# Designing an antibody against a Lactobacillaceae transglycosylase

Target transglycosylase: MSKFKIKIATLLLLFGFSFGTLTDVTANLMPETTTTAQASSKVSKSQAKKIAEINKNLSKKQKAAKKWIAKRESGYNYSARNGRCYGRYQLLKSYLHGDYSPANQERVANNYVSGRYGTWTKAKRFWQSHHWY

Starting antibody Fv (numbered sequentially per chain; H: marks heavy, L: light, and unprefixed residues are the target's): VH: DVQLQESGPSLVKPSQTLSLTCSVTGDSSGIQAWSWIRKFPGNRLEYMGFVRFNGRTGYNPSLKSRISITRDTSKNQYYLDLNSVTTEDTATYYCANNGLEYWGQGTLVTVSA VL: DIVLTQSPATLSVTPGNSVSLSCRASQSIDDLLHWYQQKSHESPRLLIKYASERLSGIPSRFSGSGSGTDFTLSINSVETEDFGMYFCQQSYDSPWTFGGGTKLEIK

This is the structural model for those sequences.
């Protein structure tokens, strides 16, 4: 069980493809608080309803932690690209199984965190002490 | 197990750039970020910054634009550049993983005319 | 920056006795406080993560407690290899900061 979780995290690490193409000046000068982090985040009304349903059982504290990570990983951008990582939570593209919709990103992110950390607050704790999750 | 080793000059003149290399050997799978930390005379530790495997960085504001941390993932090496050094930059410099669980042995850098 | 204040600066102890080291944060940092040991001519060694989680391989005589602003590292029955510097470090907010350290020395 723990070895499988470690392999998933290790696979996210192996996205070195993004390191060679996306480690530009912006990463060194303005890490995550810049206004450029407000790249496109339009979500259709249909997708917004699906997202609300997907996240309905997260407590206020868990939703806050999820948002905290999204800010640091992509600036809330459902279309962010970084090598083999995609979207708001910068998960492996393969985990999305060809469905890049905001709702699927939300669902897959919940599953990833549940499997690796149990909760979003624990994932945030890890991020705070490692600068990744 | 993973091993980290700092290398670079032990003496640097004021106004020059201090450049250090962290070489990582052994099993570094599962480690996605690397840090530089320094220890001043008098036992004060300062966290300098990090670089993620994807190249993103974060720096201590006290170092502002003087610091640059980069990496070469093909060599498993991570680099510290500190520009415009003064004698106040004299310290032992360490690299570590971002969990700060694995540390190099440290290298003393003296800044002196 | 979050300031971590360690006390006492120096703690003299006879081997076999127990000690407690204090770290106080300038604001609440939840449990995001970590403890390190550094012996002469060695690199820091992480002992305790998240205030109370002892790393694998660290002797059970080391324990950590606290949350919020006040944190304690306890060493039951100090051994001769325990002498050296002890640092706390917070990961609650950037930049990460260390305390000024406590020197544990033989009495």
């Amino acid at each position: 069980m723990s070895k499988f979780k470690i392999k998933i995290a290790t696979l996210l690490l192996l996205f070195g493809f993004s390191f060679g193409t996306l480690t530009d000046v912006t990463a060194n000068l303005m890490p995550e608080t810049t206004t450029t982090a407000q790249a496109s985040s339009k979500v259709s009304k249909s997708q917004a309803k699906k997202i609300a349903e997907i996240n309905k059982n997260l407590s206020k504290k868990q939703k806050a932690a999820k948002k905290w990570i999204a800010k640091r990983e992509s600036g809330y951008n459902y279309s962010a690209r970084n090598g083999r990582c995609y979207g708001r939570y910068q998960l492996l593209k393969s985990y999305l199984h060809g469905d890049y919709s905001p709702a699927n990103q939300e669902r897959v992110a919940n599953n990833y965190v549940s499997g690796r950390y149990g909760t979003w607050t624990k994932a945030k704790r890890f991020w705070q002490s490692h600068h990744w999750y | 197990d993973v091993q980290l080793q700092e290398s670079g000059p032990s003496l640097v003149k004021p106004s020059q750039t201090l450049s250090l290399t962290c070489s990582v050997t052994g099993d570094s799978s599962g480690i996605q970020a690397w840090s530089w930390i320094r220890k001043f005379p008098g036992n004060r530790l300062e966290y300098m910054g990090f670089v993620r495997f994807n190249g993103r960085t974060g720096y201590n504001p006290s170092l502002k634009s003087r610091i640059s941390i980069t990496r070469d993932t093909s060599k498993n090496q991570y680099y510290l550049d500190l520009n415009s050094v003064t004698t106040e930059d004299t310290a032992t410099y360490y690299c570590a993983n971002n969990g700060l669980e694995y540390w190099g042995q440290g290298t003393l850098v003296t800044v002196s005319a | 920056d979050i300031v971590l204040t360690q006390s006492p600066a120096t703690l003299s102890v006879t081997p076999g006795n127990s000690v407690s080291l204090s770290c106080r944060a300038s604001q609440s940092i939840d449990d995001l406080l970590h403890w390190y040991q550094q012996k002469s001519h060695e690199s820091p060694r992480l002992l305790i993560k998240y205030a109370s989680e002892r790393l694998s391989g660290i002797p059970s005589r080391f324990s950590g407690s606290g949350s919020g602003t006040d944190f304690t590292l306890s060493i039951n029955s100090v051994e001769t290899e325990d002498f050296g510097m002890y640092f706390c470090q917070q990961s609650y907010d950037s930049p990460w900061t260390f305390g000024g350290g406590t020197k544990l020395e033989i009495k």

All structures and binding effects here are computed estimates that only experiments could confirm.

## Candidate 1

Q: H:Ile31 in CDR-H1 has no steady target contact, and L:Ser94 in CDR-L3 only grazes His131. Is the H:I31R, L:S94E variant a predicted improvement over the starting sequence?

A: Yes, an improvement, and it becomes the parent sequence. L:Glu94 packs against His131 and hydrogen-bonds to it, while H:Arg31 brushes several residues, including Leu92 and Trp132. Longer side chains probably help by reaching the target, but the pose shifts and neither mutation can be credited alone.

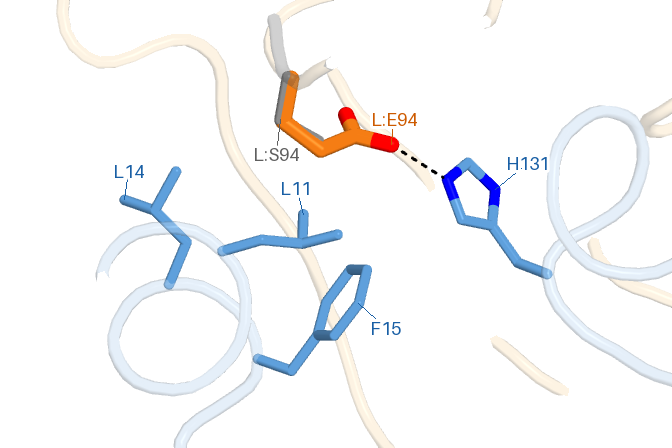
L:S94E near His131, with the old binder overlaid on the new pose, the old side chain gray, the new one orange and target residues blue. Dashes in these pictures mark polar contacts in a single prediction; the discussion ignores those that don't recur across predictions.

## Candidate 2

Q: In CDR-H2, H:Phe50 packs against His131, H:Arg52 bonds to Glu73 and the His131 backbone, and H:Gly58 has no steady contact. L:Tyr50 in CDR-L2 packs and hydrogen-bonds at Arg125 and Ser129. Do H:F50L, H:R52S, H:G58S and L:Y50F make a weaker or stronger predicted partner?

A: Far weaker, it appears, so the parent sequence stays. The complex cannot be modelled reliably. Losing the H:Arg52 salt bridge to Glu73 is a plausible cause, though any of the four could contribute.

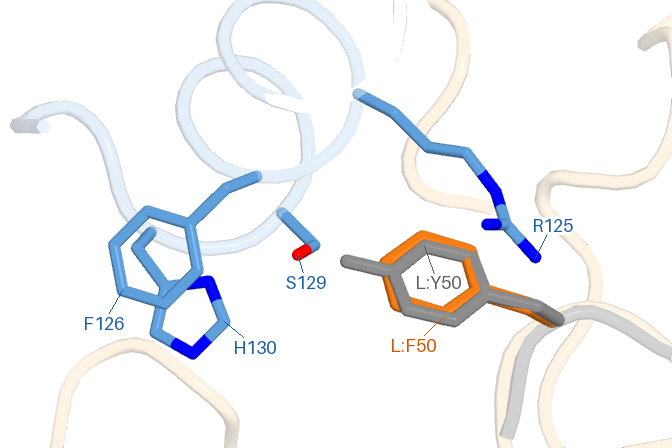
L:Y50F near Arg125 and Ser129, overlaid on the parent's pose.

## Candidate 3

Q: H:Arg56 in CDR-H2 hydrogen-bonds to the Arg72 backbone, and L:Glu53 in CDR-L2 forms a salt bridge with Arg125. L:Tyr92 skims Gln128, and L:Glu94 holds His131. Is predicted binding improved by H:R56M, L:E53T, L:Y92S and L:E94N?

A: It appears not; binding worsens, and all four are dropped. H:Met56 rests against Asn82, L:Ser92 still skims Gln128, and L:Asn94 keeps a hydrogen bond to His131 without the packing. L:Thr53 loses Arg125. Removing two acids near a basic surface may be the cost.

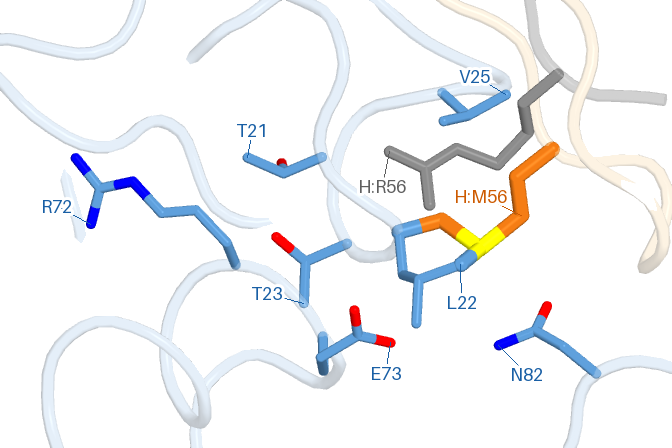
H:R56M near Arg72, Glu73 and Asn82.

## Candidate 4

Q: L:Ser91 in CDR-L3 packs against Ser129. Is L:S91T expected to be affinity-enhancing or affinity-reducing?

A: Expected to be neither, so serine stays. Threonine makes the same contact, suggesting room for an extra methyl group but little reward for it.

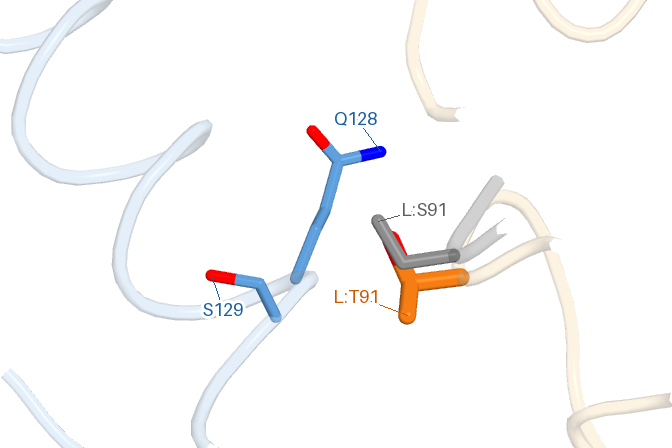
L:S91T beside Gln128 and Ser129.

## Candidate 5

Q: L:Tyr50 lies against Arg125 and Ser129, hydrogen-bonding to both. Does L:Y50L sacrifice predicted binding strength?

A: No, strength is about preserved, though the mutation is not adopted. Leucine keeps only the packing against Arg125. The tyrosine's ring and hydrogen bonds seem less important than they look.

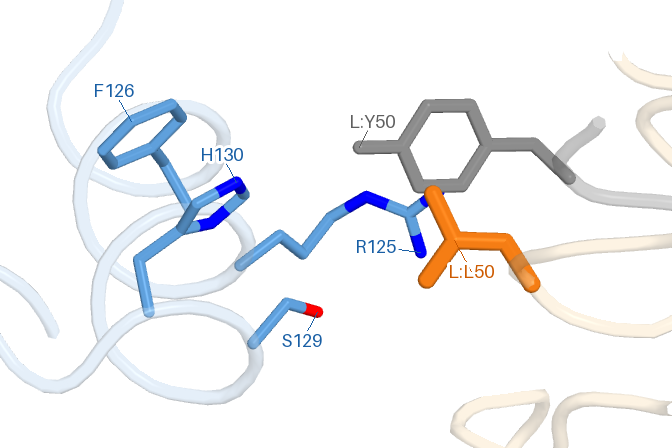
L:Y50L beside Arg125 and Ser129.

## Candidate 6

Q: H:Phe50 packs against His131. Is H:F50L alone a predicted improvement over the parent sequence?

A: No, it's a step backward, and phenylalanine stays. Leucine still touches His131, but the pose shifts and hydrogen bonds to Arg72 and Ser129 are lost, while another to Ser129 forms. A flat aromatic ring probably supports the histidine better than a branched side chain does.

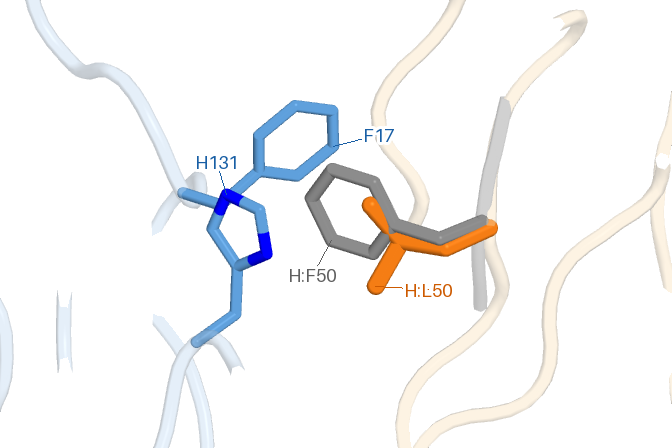
H:F50L near His131 and Phe17, with the old binder overlaid on the new pose.

## Candidate 7

Q: H:Arg56 hydrogen-bonds to the Arg72 backbone. With H:R56M alone, is the antibody a weaker or stronger predicted partner?

A: Stronger, it appears, and this becomes the parent sequence. Methionine packs against Pro31, Glu73 and Asn82. In the shifted pose, L:His34 and L:Ser91 hydrogen-bond to Ser129 in place of L:Tyr50. A flexible, neutral side chain may fit better than a positive charge so near Arg72. This also points to the light-chain mutations as the trouble in candidate 3.

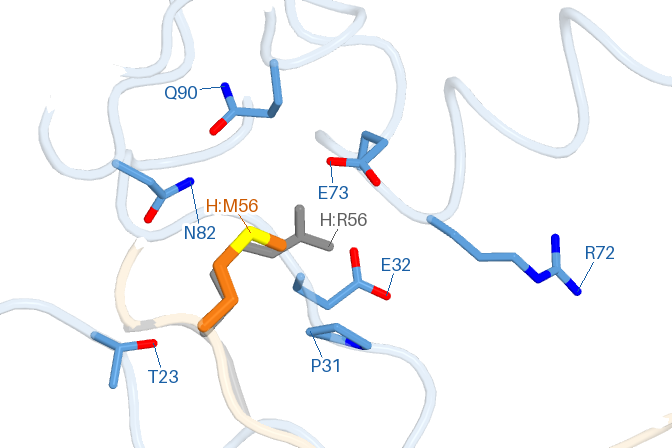
H:R56M near Pro31, Arg72, Glu73 and Asn82, with the old binder overlaid on the new pose.

## Candidate 8

Q: L:Pro95 in CDR-L3 has only a glancing contact with Leu29. Is predicted binding improved by L:P95L?

A: It appears not; binding worsens, and the parent sequence stands. Leucine finds no steady partner. L:Glu94 gains a salt bridge to Arg72, but hydrogen bonds to Gln128, Ser129 and His131 disappear. Proline restricts the backbone, so replacing it in this context may unsettle the loop.

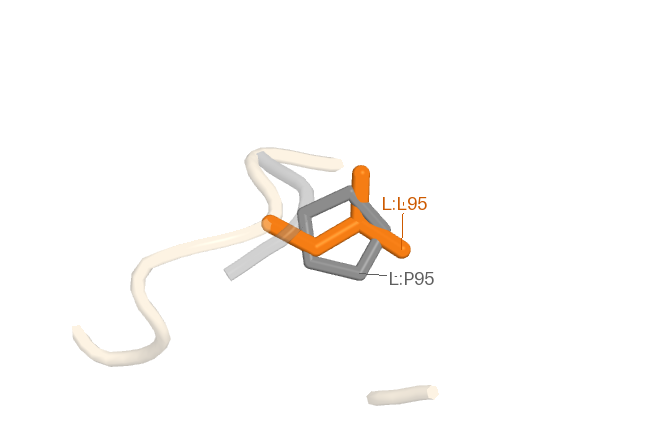
L:P95L, with the old binder overlaid on the new pose and no target residue close enough to draw.

## Candidate 9

Q: H:Thr57 and H:Tyr59 in CDR-H2 brush the region around Asn28. H:Asn98 in CDR-H3 hydrogen-bonds to His131 and the His130 backbone, and L:Tyr50 packs against Arg125 and Ser129. Are H:T57I, H:Y59R, H:N98L and L:Y50F together expected to enhance or reduce affinity?

A: Expected to reduce it greatly, and none is kept. No dependable pose emerges. Leucine cannot reproduce the side-chain hydrogen bonding of H:Asn98, which may matter, but the cause is not isolated.

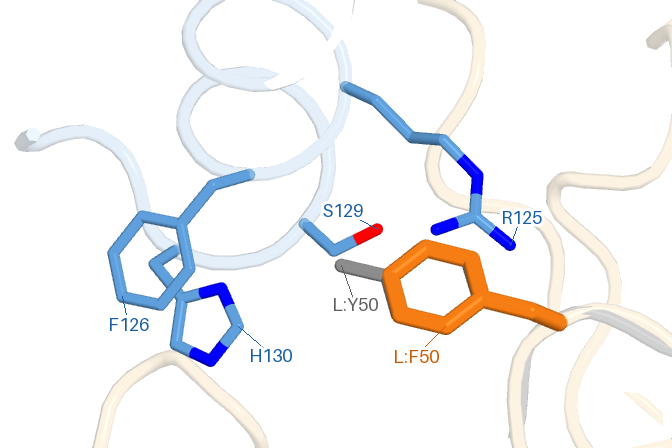
L:Y50F near Arg125, Ser129 and His130, overlaid on the parent's pose.

## Candidate 10

Q: H:Arg31 packs against Trp132 and hydrogen-bonds to Tyr112 and Tyr133, while nearby H:Ala33 grazes His130 and Trp132. H:Met56 contacts Pro31, Glu73 and Asn82, and L:Ser91 bonds to Ser129. Do H:R31Y, H:A33R, H:M56Y and L:S91N sacrifice predicted binding strength?

A: Yes, a great deal, so the parent sequence remains. The antibody cannot be placed with confidence. Arginine may crowd a space that held only alanine, although three other contact positions change with it.

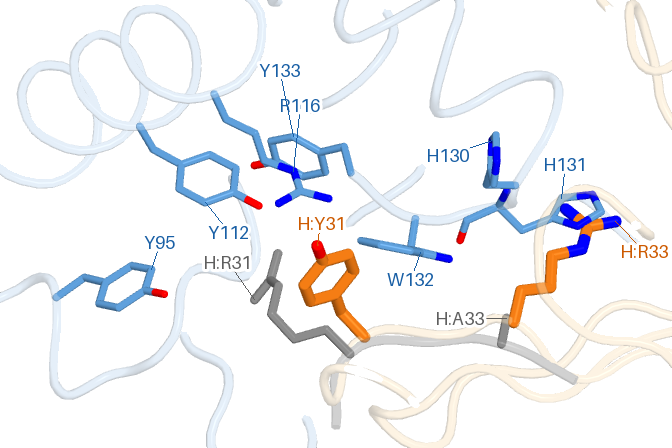
H:R31Y and H:A33R near Tyr112, His130, Trp132 and Tyr133, overlaid on the parent's pose.

## Candidate 11

Q: L:Asp31 in CDR-L1 forms a salt bridge with Arg125. Is L:D31N a predicted improvement over the parent sequence?

A: No, it's a step backward, and aspartate stays. Asparagine hardly reaches Arg125, and contacts with Pro31, Ser129 and His131 are lost as the pose moves. Because the two side chains are nearly the same shape, the negative charge is probably what counts.

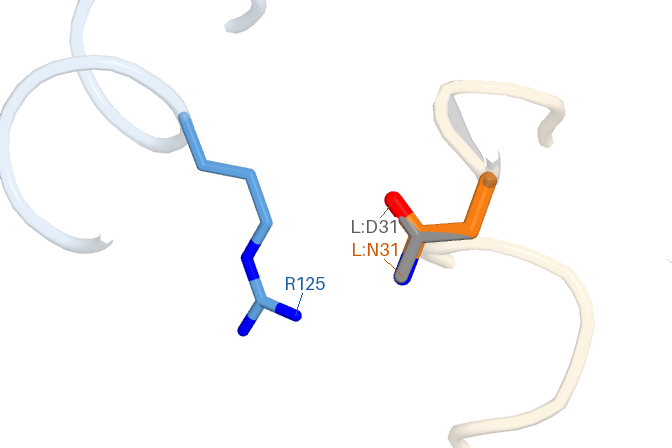
L:D31N beside Arg125, with the old binder overlaid on the new pose.

## Candidate 12

Q: H:Trp34 in CDR-H1 has no steady target contact. L:Ser91 hydrogen-bonds to Ser129, the L:Tyr92 backbone bonds to Gln128, and L:Pro95 grazes Leu29. Do H:W34V, L:S91I, L:Y92K and L:P95L make a weaker or stronger predicted partner?

A: Stronger, it appears, and all four enter the parent sequence. L:Ile91 packs against Gln128 and Ser129, and L:Leu95 meets Phe17. L:Lys92 only skims Gln128, and H:Val34 stays out of contact. L:Glu94 gains a salt bridge to Arg72. Since L:P95L hurt on its own, its effect may depend on its neighbors, or the other mutations may outweigh it.

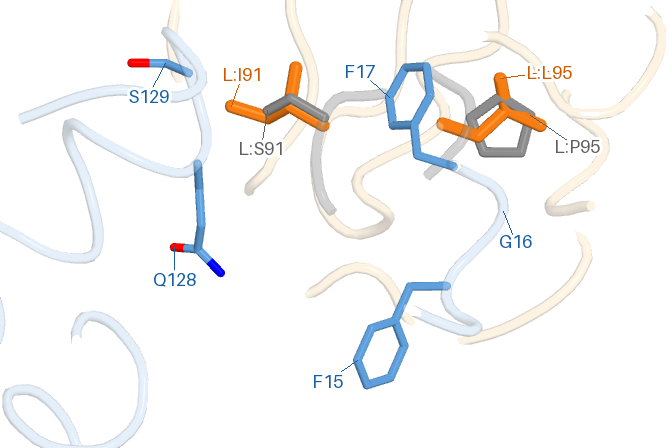
L:S91I and L:P95L with Phe17, Gln128 and Ser129, the old binder overlaid on the new pose.

## Candidate 13

Q: L:Asp93 in CDR-L3 has no steady target contact. Is predicted binding improved by L:D93E?

A: It appears not; little changes, and the parent sequence is retained. Glutamate keeps the charge and also finds no partner, which likely explains the tie.

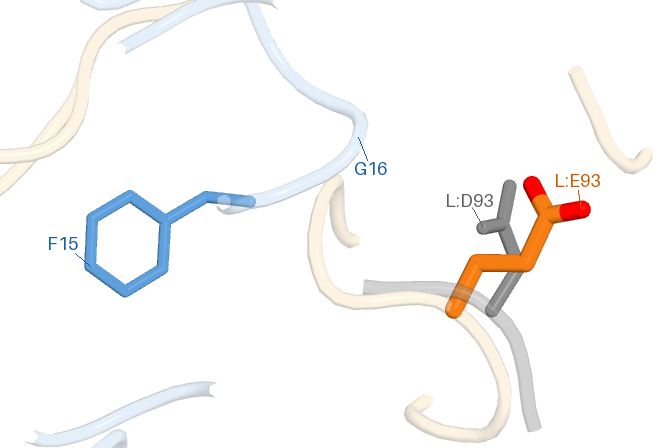
L:D93E near Phe15 and Gly16.

## Candidate 14

Q: H:Gln32 in CDR-H1 and L:Asp93 lack steady contacts, H:Ala33 grazes Trp132, and L:Tyr50 packs and hydrogen-bonds at Arg125 and Ser129. Are H:Q32N, H:A33P, L:Y50Q and L:D93E together expected to enhance or reduce affinity?

A: Expected to enhance it, and all four are kept. H:Pro33 packs against His131 and Trp132, and L:Gln50 hydrogen-bonds to Arg125. H:Asn32 brushes Trp132, and L:Glu93 brushes Lys3. The shifted pose gains packing at Lys3 and Phe4, while H:Asn98 and H:Glu101 release His130. Proline's compact ring may fill the space beside the two aromatic residues, but its share of the gain is unknown.

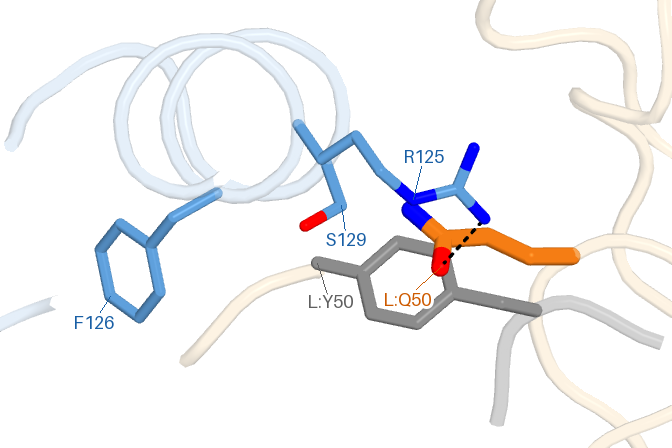
L:Y50Q near Arg125, Phe126 and Ser129.

## What the predictions favor

Candidate 14 is the best overall, with a confidently modelled interface and far better predicted binding than the start.

Final sequence: VH: DVQLQESGPSLVKPSQTLSLTCSVTGDSSGRNPVSWIRKFPGNRLEYMGFVRFNGMTGYNPSLKSRISITRDTSKNQYYLDLNSVTTEDTATYYCANNGLEYWGQGTLVTVSA VL: DIVLTQSPATLSVTPGNSVSLSCRASQSIDDLLHWYQQKSHESPRLLIKQASERLSGIPSRFSGSGSGTDFTLSINSVETEDFGMYFCQQIKEELWTFGGGTKLEIK

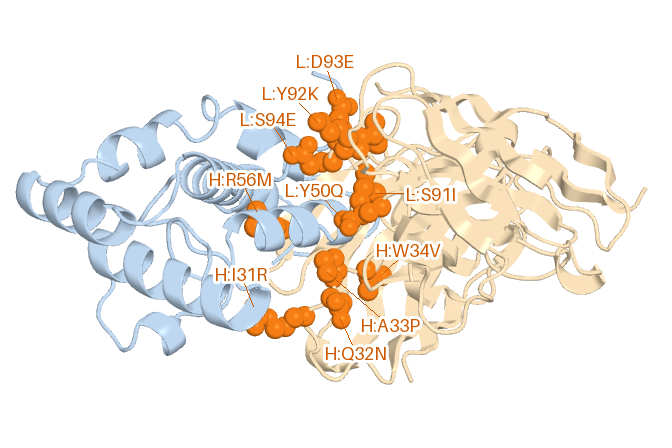
The final complex, with the target pale blue, the binder pale orange and side chains that differ from the start as orange spheres.

The interface centers on the target's Arg125 to Trp132, a helix end and the loop after it. Around His131 and Trp132, the predictions favor aromatic packing from H:Tyr47, H:Phe50 and L:Trp96, with compact H:Pro33 and long H:Arg31 alongside. L:Leu32 and L:Ile91 provide aliphatic cover at Gln128 and Ser129.

Complementary charges flank this center: L:Asp31 pairs with Arg125, L:Glu94 with Arg72, and H:Arg52 with Glu73. Near Asn82, neutral H:Met56 is favored over arginine. Position L:50 is tolerant, accommodating tyrosine, leucine or glutamine. Contacts with the target's N-terminal region vary between poses and are a less certain guide.

The predictions argue against neutralizing L:Asp31, trading the H:Phe50 ring for leucine, or changing L:Pro95 to leucine by itself. They also suggest caution about shortening H:Arg52, making H:Asn98 hydrophobic or putting a bulky residue at H:33, though those mutations were tested only in combinations.